User: On one strand of the copper resistance protein CopC from Methylocystaceae sits an arginine with a lysine close by, and a 94-residue minibinder meets the pair with two glutamates. I want to learn what makes a binder better here, so let's take the edits one at a time, each compared with the running best. The sequences come first.
Target, CopC: MRQTVIVALLASLYGAGGAQAHASLDHAEPRVGNTVSPAPSTVTLWFTQNIEQAFTTIAVFNSAGARVDIGGTHVSTEESRAQVRLKACPPGVYRVRWRALSVDTHKTEGSFTFVVSP
Starting minibinder: SDDDDADDGEGSRTDPNGNWSIRPVSHRETVREIRDYLLRRADRLLRRTRANGGDLELIEFINEIIEVVRIVARRATRRRIAQLLQLARILEAL

Predicted starting complex, target first:
């Protein structure tokens, strides 16, 4: 029974790669390139398409290259949104690195910076 | 790379001032990431199933999914990525 379901599922996927679109970063909080105060407790990214939870990640780094997010990227697929929590972030420059897999099977990665002011 | 058709109408873009960048991830890298995730999840499910009474039908089903994942992941196309994602939905429902 389950073998038939797996075979039928695979047979039905032949047209999945029709229209081509990427999940692009629509906007972020903190905003790309912004200076913020006080230090944020989260980084939130909104994408132009729905994204897959298991294959979408955010990592945040300080200027020394040390990771400052706690990990465990949370994704809300209905809102095309991904979020991570941050450790305490002293004033300085931070780089966000992200990877997102859209539901249409395209994976994209990117980065941006923000600044925490005194 | 010759298997990098992740350029789906848009290539890499970077901010002239270095403040941001975006690029597509290759199909090969995408397939590897999904494959590795599926195999790890399937392994966790097998361990849980064996610890919880060893439902033989479920064990056989998970092993069949593992076999299909390995076969599907031999090629790195959008079709294969879609197939791996459907297998992910099956495993996540277990």
């Amino acid at each position: 029974m389950r073998q038939t379901v797996i075979v039928a599922l695979l047979a039905s996927l032949y047209g999945a790669g029709g229209a081509q679109a990427h999940a692009s970063l629509d906007h972020a909080e903190p905003r790309v390139g912004n200076t913020v105060s006080p230090a944020p407790s989260t980084v939130t990214l909104w994408f132009t398409q729905n994204i897959e939870q298991a294959f979408t990640t955010i990592a945040v780094f300080n200027s020394a290259g040390a990771r400052v997010d706690i990990g465990g990227t949370h994704v809300s697929t209905e809102e095309s949104r991904a979020q991570v929590r941050l450790k305490a972030c002293p004033p300085g420059v931070y780089r966000v690195r992200w990877r997102a897999l859209s539901v249409d099977t395209h994976k994209t990665e990117g980065s941006f910076t923000f600044v925490v002011s005194p | 790379s010759d298997d990098d058709d992740a350029d789906d109408g848009e290539g890499s873009r970077t901010d002239p001032n270095g403040n941001w960048s975006i690029r597509p991830v290759s199909h090969r890298e995408t397939v590897r990431e999904i494959r590795d995730y599926l195999l790890r999840r399937a392994d966790r499910l097998l361990r849980r199933t064996r610890a919880n009474g060893g439902d033989l039908e479920l064990i056989e089903f998970i092993n069949e999914i593992i076999e299909v994942v390995r076969i599907v992941a031999r090629r790195a196309t959008r079709r294969r990525i879609a197939q791996l994602l459907q297998l992910a939905r099956i495993l996540e429902a277990l």
What does the starting interface look like?

Model: The arginine is the target's Arg99 and the lysine its Lys107. The binder's Glu29 forms a salt bridge with Arg99, and its Glu33 forms one with each of them. Nearby, binder residues 19 to 25 run along the target strand from Lys107 to Thr113, mostly through backbone hydrogen bonds. The binder's helices 3 and 4 cover the target's N-terminal helix, which is rich in leucine, isoleucine and valine. The structures are computed, and the verdicts too rest on predictions about the interface, not on measured affinities.

User: The first candidate is D8R/L85K. Position 8 is in helix 1 and position 85 in helix 4. How does it fare?

Model: It is predicted to be deleterious, so the starting design stays the running best. Asp8 has no steady target contact, and neither does Arg8. Leu85 packs on the target's Phe55 and Leu101. Lys85 keeps Leu101 and gains a salt bridge with Glu52 and a hydrogen bond to the backbone of Val103, but gives up Phe55. Perhaps the new polar contacts don't repay the lost greasy one, though the two substitutions were not separated.

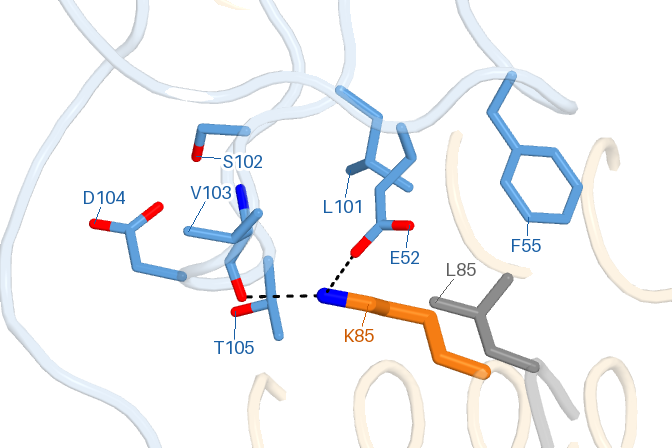
Close-up of L85K, with the old side chain in gray, the new one in orange and target residues in blue, among them Glu52, Phe55 and Leu101. Dashes in these pictures mark polar contacts in a single prediction; some don't hold up in repeat predictions, and the text doesn't count them.

User: Next comes R23Y/T30Y, with one substitution on strand 1 and the other in helix 2. What happens?

Model: Predicted binding is far weaker, and the running best is unchanged. In the starting design, Arg23 pairs with the target's Glu109 through both its backbone and a salt bridge, while Thr30 packs on Lys107. With two tyrosines the model settles on no trustworthy arrangement, so there are no new contacts to read. Tyrosine cannot supply the positive charge that faces Glu109, which may be part of the problem, but T30Y could equally share the blame.

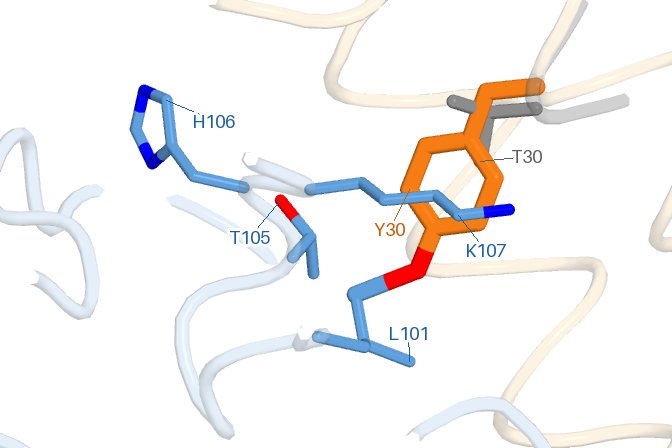
Close-up of T30Y, with the target's Leu101, Thr105, His106 and Lys107 drawn.

User: Y37K/R89F swaps an aromatic for a charge in helix 2 and a charge for an aromatic in helix 4. Does that trade work?

Model: Predicted affinity falls, and the starting design is still the one to beat. Tyr37 packs on the target's Ala54 and Phe55. Lys37 still does, and adds a hydrogen bond to the backbone of Ala54. At position 89, the arginine's salt bridge with the target's Glu52 disappears, and Phe89 finds no steady contact to replace it. The lost charge pair is the clearest deficit, though the pair of edits cannot show which one matters more.

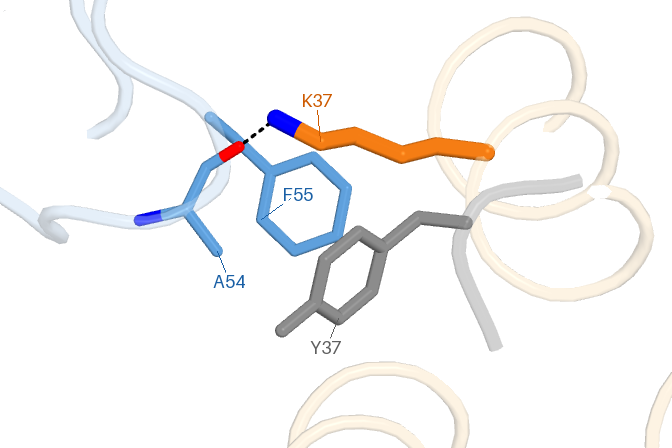
Close-up of Y37K beside the target's Ala54 and Phe55.

User: Now a single substitution, E10D in helix 1. It keeps the negative charge and shortens the side chain. Does it matter?

Model: It is predicted to be neutral, so it is not carried forward. Neither Glu10 nor Asp10 has a steady contact with the target. Elsewhere, the binder's Glu64 picks up a hydrogen bond to the backbone of the target's Gln3, without visible benefit. A like-for-like charge away from the interface would be expected to change little.

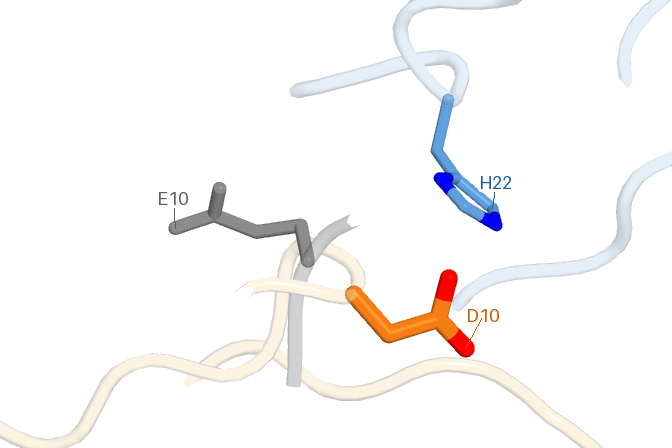
Close-up of E10D, with the target's His22 drawn.

User: The same E10D returns with a partner, as E10D/H27N. Position 27 is in helix 2. Is the pair any different?

Model: Yes, this candidate is predicted to be beneficial, and it becomes the running best with both substitutions. The contacts don't say why: neither position touches the target steadily, before or after. Since E10D alone made no difference, the gain appears to depend on H27N, either by itself or in combination. Asparagine is smaller than histidine and also polar, but nothing in the model ties that to the improvement.

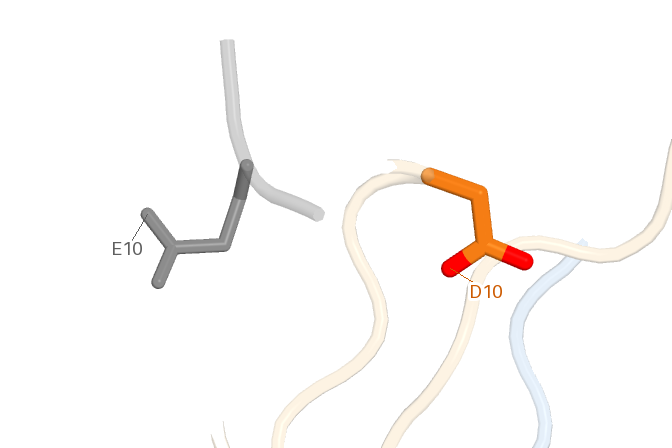
Close-up of E10D, with the old binder laid onto the new pose and no target residue close enough to be drawn.

User: Back to the glutamates, with E33W/I65L. Tryptophan replaces an acid in helix 2, and helix 3 gets a leucine for an isoleucine. What is the verdict?

Model: Strongly deleterious, by prediction, so the running best stands. Glu33 bridges the target's Arg99 and Lys107. Trp33 packs on Phe55 and Lys107 instead, with no salt bridge. The whole pose shifts, and Glu29 also loses its bridge to Arg99. Ile65 made only slight contact with Ile6, and Leu65 makes none that lasts. A large aromatic cannot neutralize two positive charges, which probably hurts, though I65L came along too.

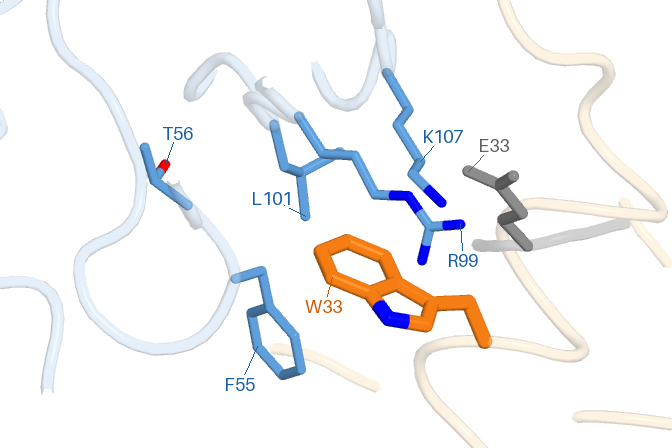
Close-up of E33W, with the target's Phe55, Thr56, Arg99, Leu101 and Lys107 drawn.

User: Would a smaller greasy residue be gentler? The candidate is E33L/I90E, with position 90 in helix 4.

Model: It is predicted to be deleterious as well, by a plain margin rather than a huge one, and it is set aside. Leu33 packs on the target's Lys107 but forms neither of the salt bridges that Glu33 made. At position 90, the isoleucine only grazes the target's Leu9, and the glutamate does the same. The missing charge at position 33 is the likelier cost, but the edits were made together, so that stays an inference.

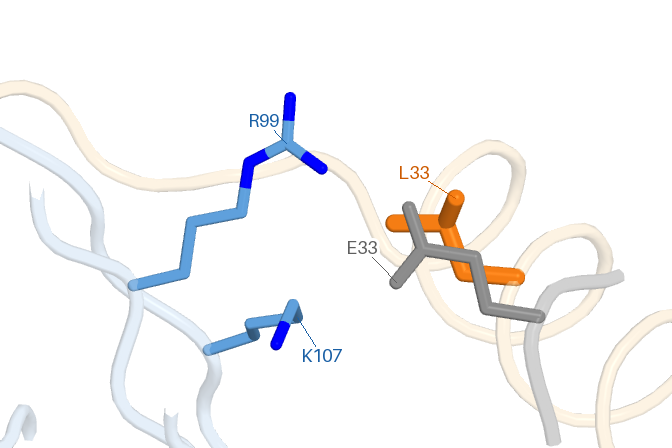
Close-up of E33L, with the target's Arg99 and Lys107 drawn.

User: V68W puts a much bigger side chain in helix 3, facing the target's N-terminal helix. Does bulk help there?

Model: The prediction is neutral, and the running best keeps its valine. Val68 has only light contact with the target's Ile6 and Leu10. Trp68 packs properly on both and reaches Val7 as well. So this greasy surface accepts a large aromatic, but the extra contact brings no predicted gain, and the model doesn't show what offsets it.

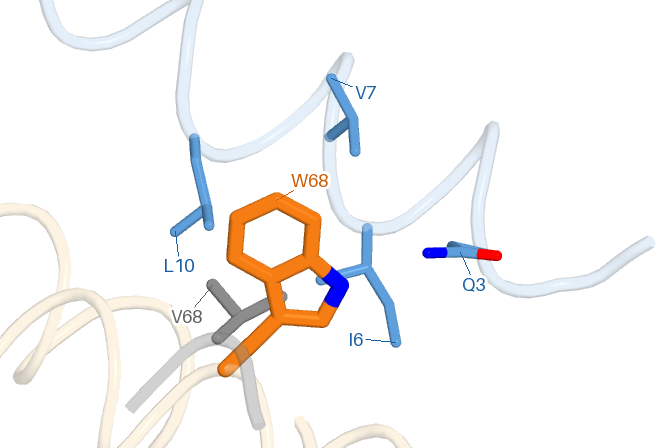
Close-up of V68W, with the target's Gln3, Ile6, Val7 and Leu10 drawn.

User: R70L is also in helix 3, and it removes a positive charge. Any effect?

Model: Predicted affinity holds steady, and the substitution is not adopted. Arg70 has no steady contact with the target, and nor does Leu70. With no partner for the charge to lose, a flat result is unsurprising.

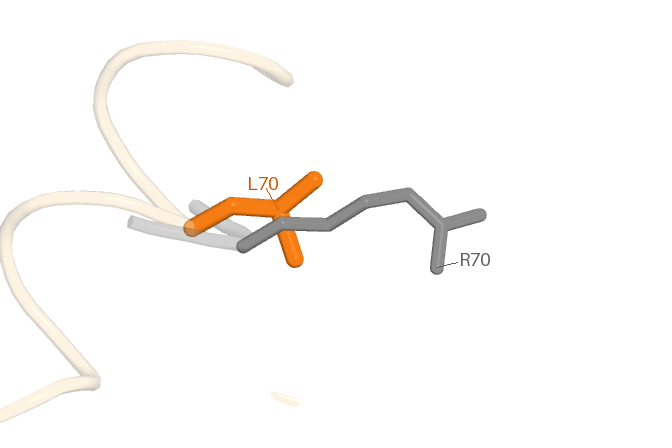
Close-up of R70L, with no target residue close enough to be drawn.

User: S21E/V68L pairs an edit on strand 1 with one in helix 3. Does an acid fit on the strand?

Model: Together they are predicted to be neutral, so the running best does not change. Like Ser21, Glu21 keeps the backbone pairing with the target's Ser111 and a hydrogen bond to that same residue. Leu68 packs on Ile6, where Val68 made only light contact with Ile6 and Leu10. Elsewhere, the binder's Ile22 stops packing on Thr108. Retaining the strand pairing may be why the glutamate is tolerated, although two opposing effects could also cancel.

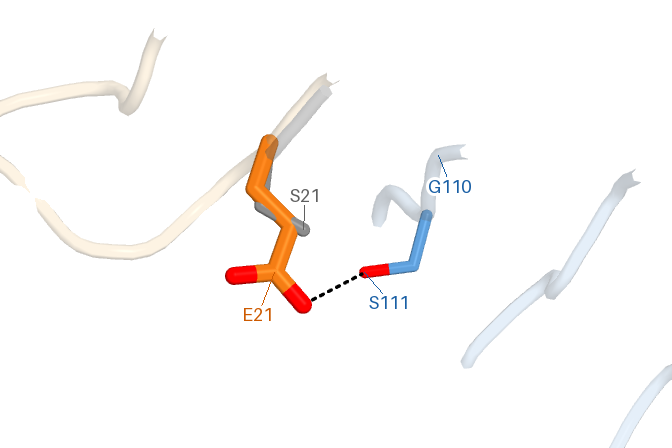
Close-up of S21E, with the target's Gly110 and Ser111 drawn.

User: The same strand position gets a different residue in S21A/V25D, and the loop just after the strand gains an acid. How does this one do?

Model: Predicted binding is much weaker, and the candidate is dropped. In the running best, Ser21 bonds to the target's Ser111, and Val25 pairs by backbone with Lys107 while packing on Lys107, Thr108 and Glu109. With both edits, the model no longer offers a pose worth trusting. One plausible reason is that Asp25 replaces a greasy side chain with a negative charge near the target's Glu109, but S21A also removes a polar group, and the two were not tested apart.

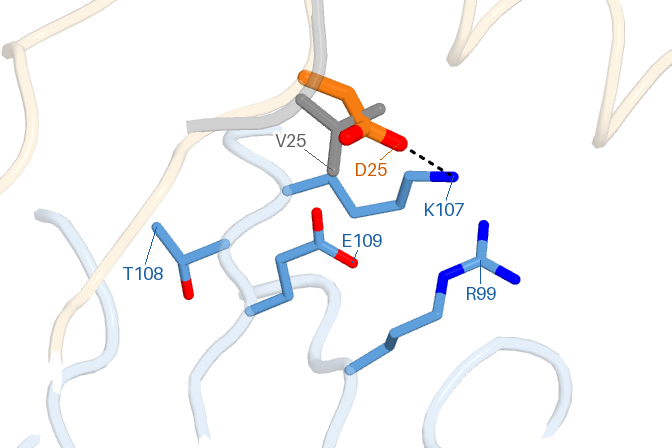
Close-up of V25D, with the target's Arg99, Lys107, Thr108 and Glu109 drawn.

User: I22V is a milder change on strand 1, trimming one greasy side chain to a slightly smaller one. Is the difference felt?

Model: It is predicted to be neutral, and isoleucine stays in the running best. Ile22 packs on the target's Trp98 and Thr108. Val22 holds on to Trp98 and loses Thr108. The shared greasy character probably preserves what counts, since the tryptophan contact survives.

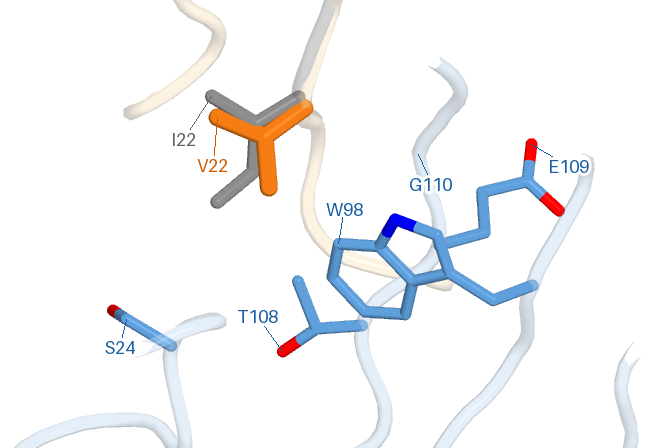
Close-up of I22V, with the target's Ser24, Trp98, Thr108, Glu109 and Gly110 drawn.

User: E33N now changes position 33 with nothing else altered. Asparagine is close to glutamate in size and still polar. Is that enough?

Model: No: the substitution is predicted to be strongly deleterious, and the running best keeps Glu33. Both salt bridges, to the target's Arg99 and Lys107, are gone, and Asn33 merely brushes Lys107. Farther off, the binder's Arg78 loses a hydrogen bond to the backbone of Asp104, while Leu87 gains packing on Leu13. Because this edit stands alone, the loss can be assigned to position 33, and the likely reason is that asparagine is polar but carries no charge.

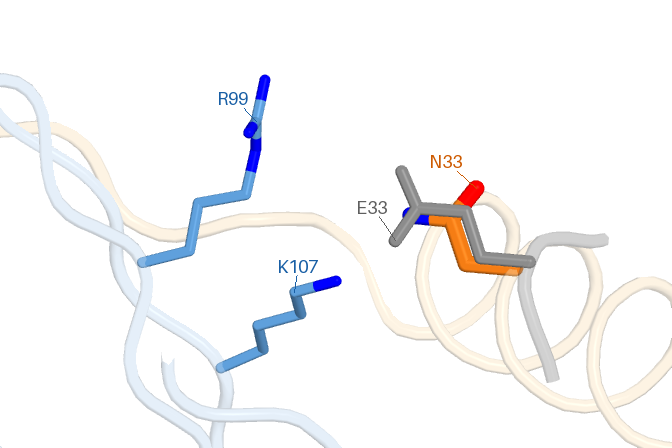
Close-up of E33N, with the target's Arg99 and Lys107 drawn.

User: N19R/L58R adds two positive charges, one in the loop before strand 1 and one in helix 3. Where does that leave the prediction?

Model: About where it was; the pair is predicted to be neutral and is not kept. Arg19 preserves the backbone pairing that Asn19 has with the target's Thr113. Position 58 has no steady target contact with either residue. Gln83 of the binder loses its packing on Leu13, at no evident cost. At position 19 the backbone seems to do the main work, which would explain why a very different side chain is accepted.

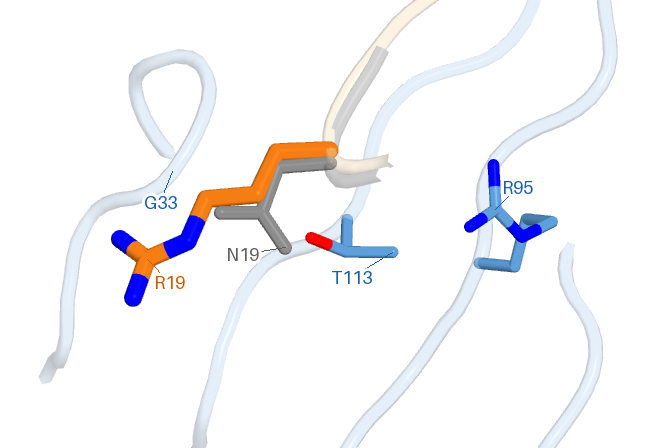
Close-up of N19R, with the target's Gly33, Arg95 and Thr113 drawn.

User: A88K places a long, positively charged side chain near the end of helix 4. What does it do?

Model: It is predicted to be beneficial, and it joins E10D/H27N in the running best. Ala88 has no steady contact with the target, whereas Lys88 forms a salt bridge with Glu52 and packs on Phe55. There are gains nearby, with Ile34 reaching Leu101, and some losses, such as Arg79's packing on Tyr14. The likely reason is simple: a positive charge now meets a negative one, from a position that had no contact to give up.

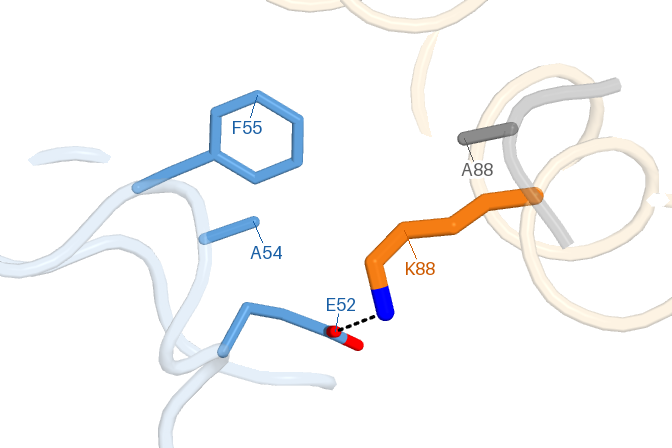
Close-up of A88K, with the target's Glu52, Ala54 and Phe55 drawn.

User: The other glutamate gets its turn with E29Y in helix 2. Tyrosine can still form hydrogen bonds. Can it stand in?

Model: It cannot, according to the model: predicted affinity falls sharply, and Glu29 stays. Tyr29 does engage the target's Arg99, through a hydrogen bond and packing, but the salt bridge is lost. Contacts also rearrange elsewhere, including the loss of Asn19's hydrogen bond to Thr113. A neutral ring probably makes a poor substitute for a negative charge beside an arginine.

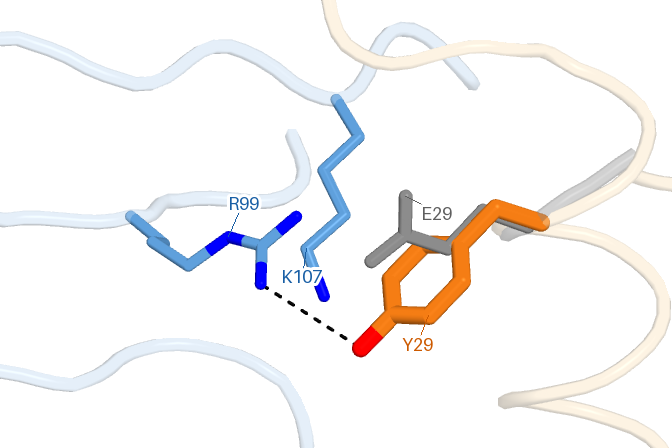
Close-up of E29Y, with the target's Arg99 and Lys107 drawn.

User: D10E restores the original glutamate in helix 1 while leaving Asn27 and Lys88 in place. Does the design lose anything?

Model: Nothing noticeable; the reversal is predicted to be neutral, and the running best retains Asp10. Neither acid touches the target steadily. This agrees with E10D having made no difference alone, and it suggests that the earlier gain does not need Asp10.

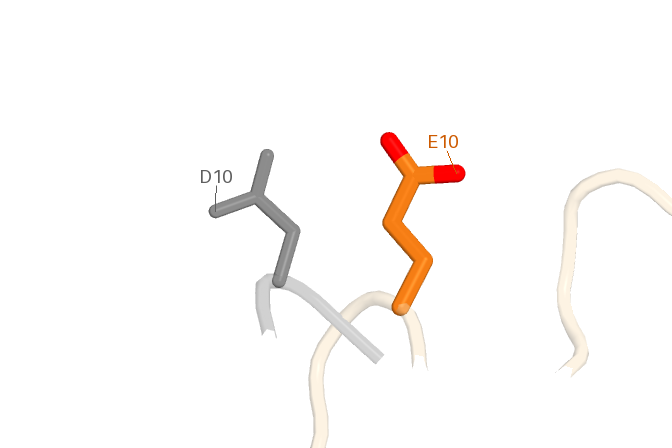
Close-up of D10E, with no target residue close enough to be drawn.

User: R23L/E33A removes one charge from strand 1 and another from helix 2. What is predicted?

Model: Predicted binding is far weaker, and the running best is untouched. Arg23 offers a salt bridge to the target's Glu109, and Glu33 offers them to Arg99 and Lys107. Leucine and alanine can form neither, and the model finds no dependable pose. E33N has already shown that position 33 is sensitive by itself, so how much R23L adds remains open.

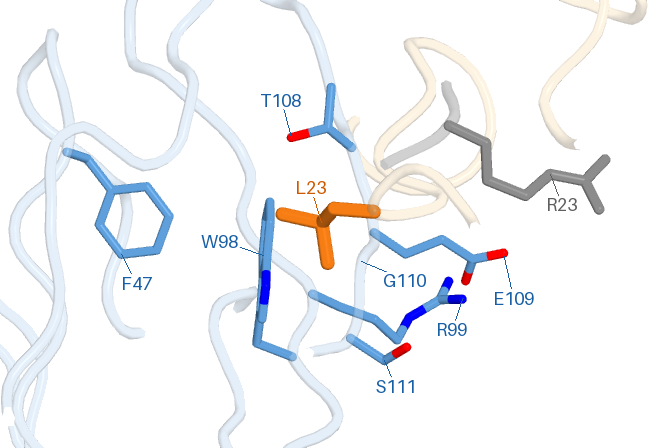
Close-up of R23L, with the variant laid onto the earlier design's pose and target residues including Trp98, Glu109 and Ser111 drawn.

User: E60W exchanges an acid for a large aromatic in helix 3. Does it gain a grip on the target's N-terminal helix?

Model: It gains contacts, but the prediction is neutral, so Glu60 remains. Glu60 only skims the target's Arg2, while Trp60 packs on Met1 and Val5. As with V68W, added greasy contact on this side is tolerated without a predicted reward.

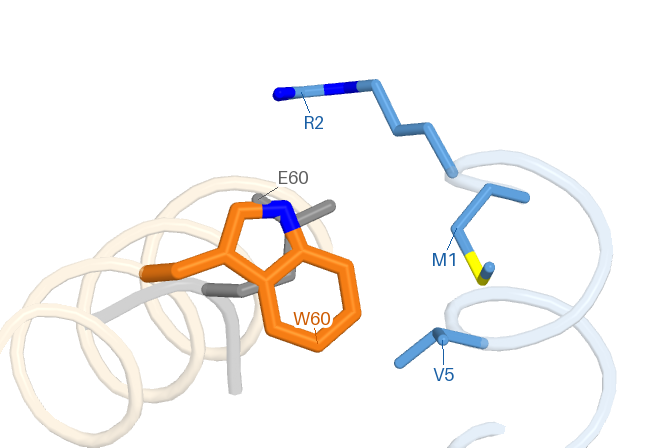
Close-up of E60W, with the target's Met1, Arg2 and Val5 drawn.

User: Which design comes out on top, then?

Model: The overall best is the running best as it now stands, the starting design with E10D, H27N and A88K. It is predicted to be a stronger binder than the start, with a confidently modelled interface.
Final minibinder: SDDDDADDGDGSRTDPNGNWSIRPVSNRETVREIRDYLLRRADRLLRRTRANGGDLELIEFINEIIEVVRIVARRATRRRIAQLLQLKRILEAL

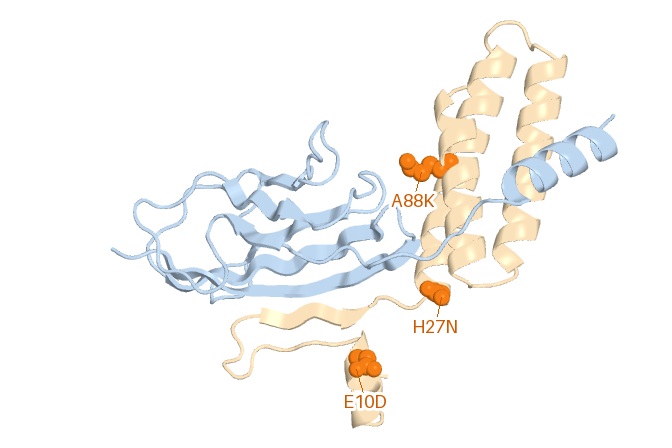
The whole final complex, with the target in pale blue, the binder in pale orange and the side chains that differ from the start as orange spheres.

User: What does this target want from a binder?

Model: Above all, the predictions favor negative charge opposite the target's Arg99 and Lys107. Glu33 is the firmest case: tryptophan, leucine, asparagine and alanine all came out worse there, and asparagine did so alone. Glu29 was tested once, alone, and tyrosine was a poor replacement.

They also favor positive charge near the target's Glu52. Lys88 supplies it from a spot that was previously idle. Lys85 reached Glu52 too, but at the expense of packing on Phe55 and in a losing pair, so a leucine at position 85 looks the safer choice.

Along the strand, keep the backbone pairing of residues 19 to 25. Side chains at 19 and 21 seem flexible as long as it holds, since arginine and glutamate were accepted there in neutral pairs. Position 22 takes valine or isoleucine. Arg23, facing Glu109, and the greasy Val25 look worth keeping, but both were changed only alongside other residues, so that advice is tentative.

Against the target's N-terminal helix, greasy side chains fit, yet larger ones at 60 and 68 brought no predicted gain. Positions 10 and 70 matter little. Asn27 accompanies an improvement that the contacts leave unexplained.

What to avoid is trading a charge that has an opposite partner for a neutral side chain, however large, or giving up good packing to gain a charge. New charge is better placed where it finds a partner and displaces nothing.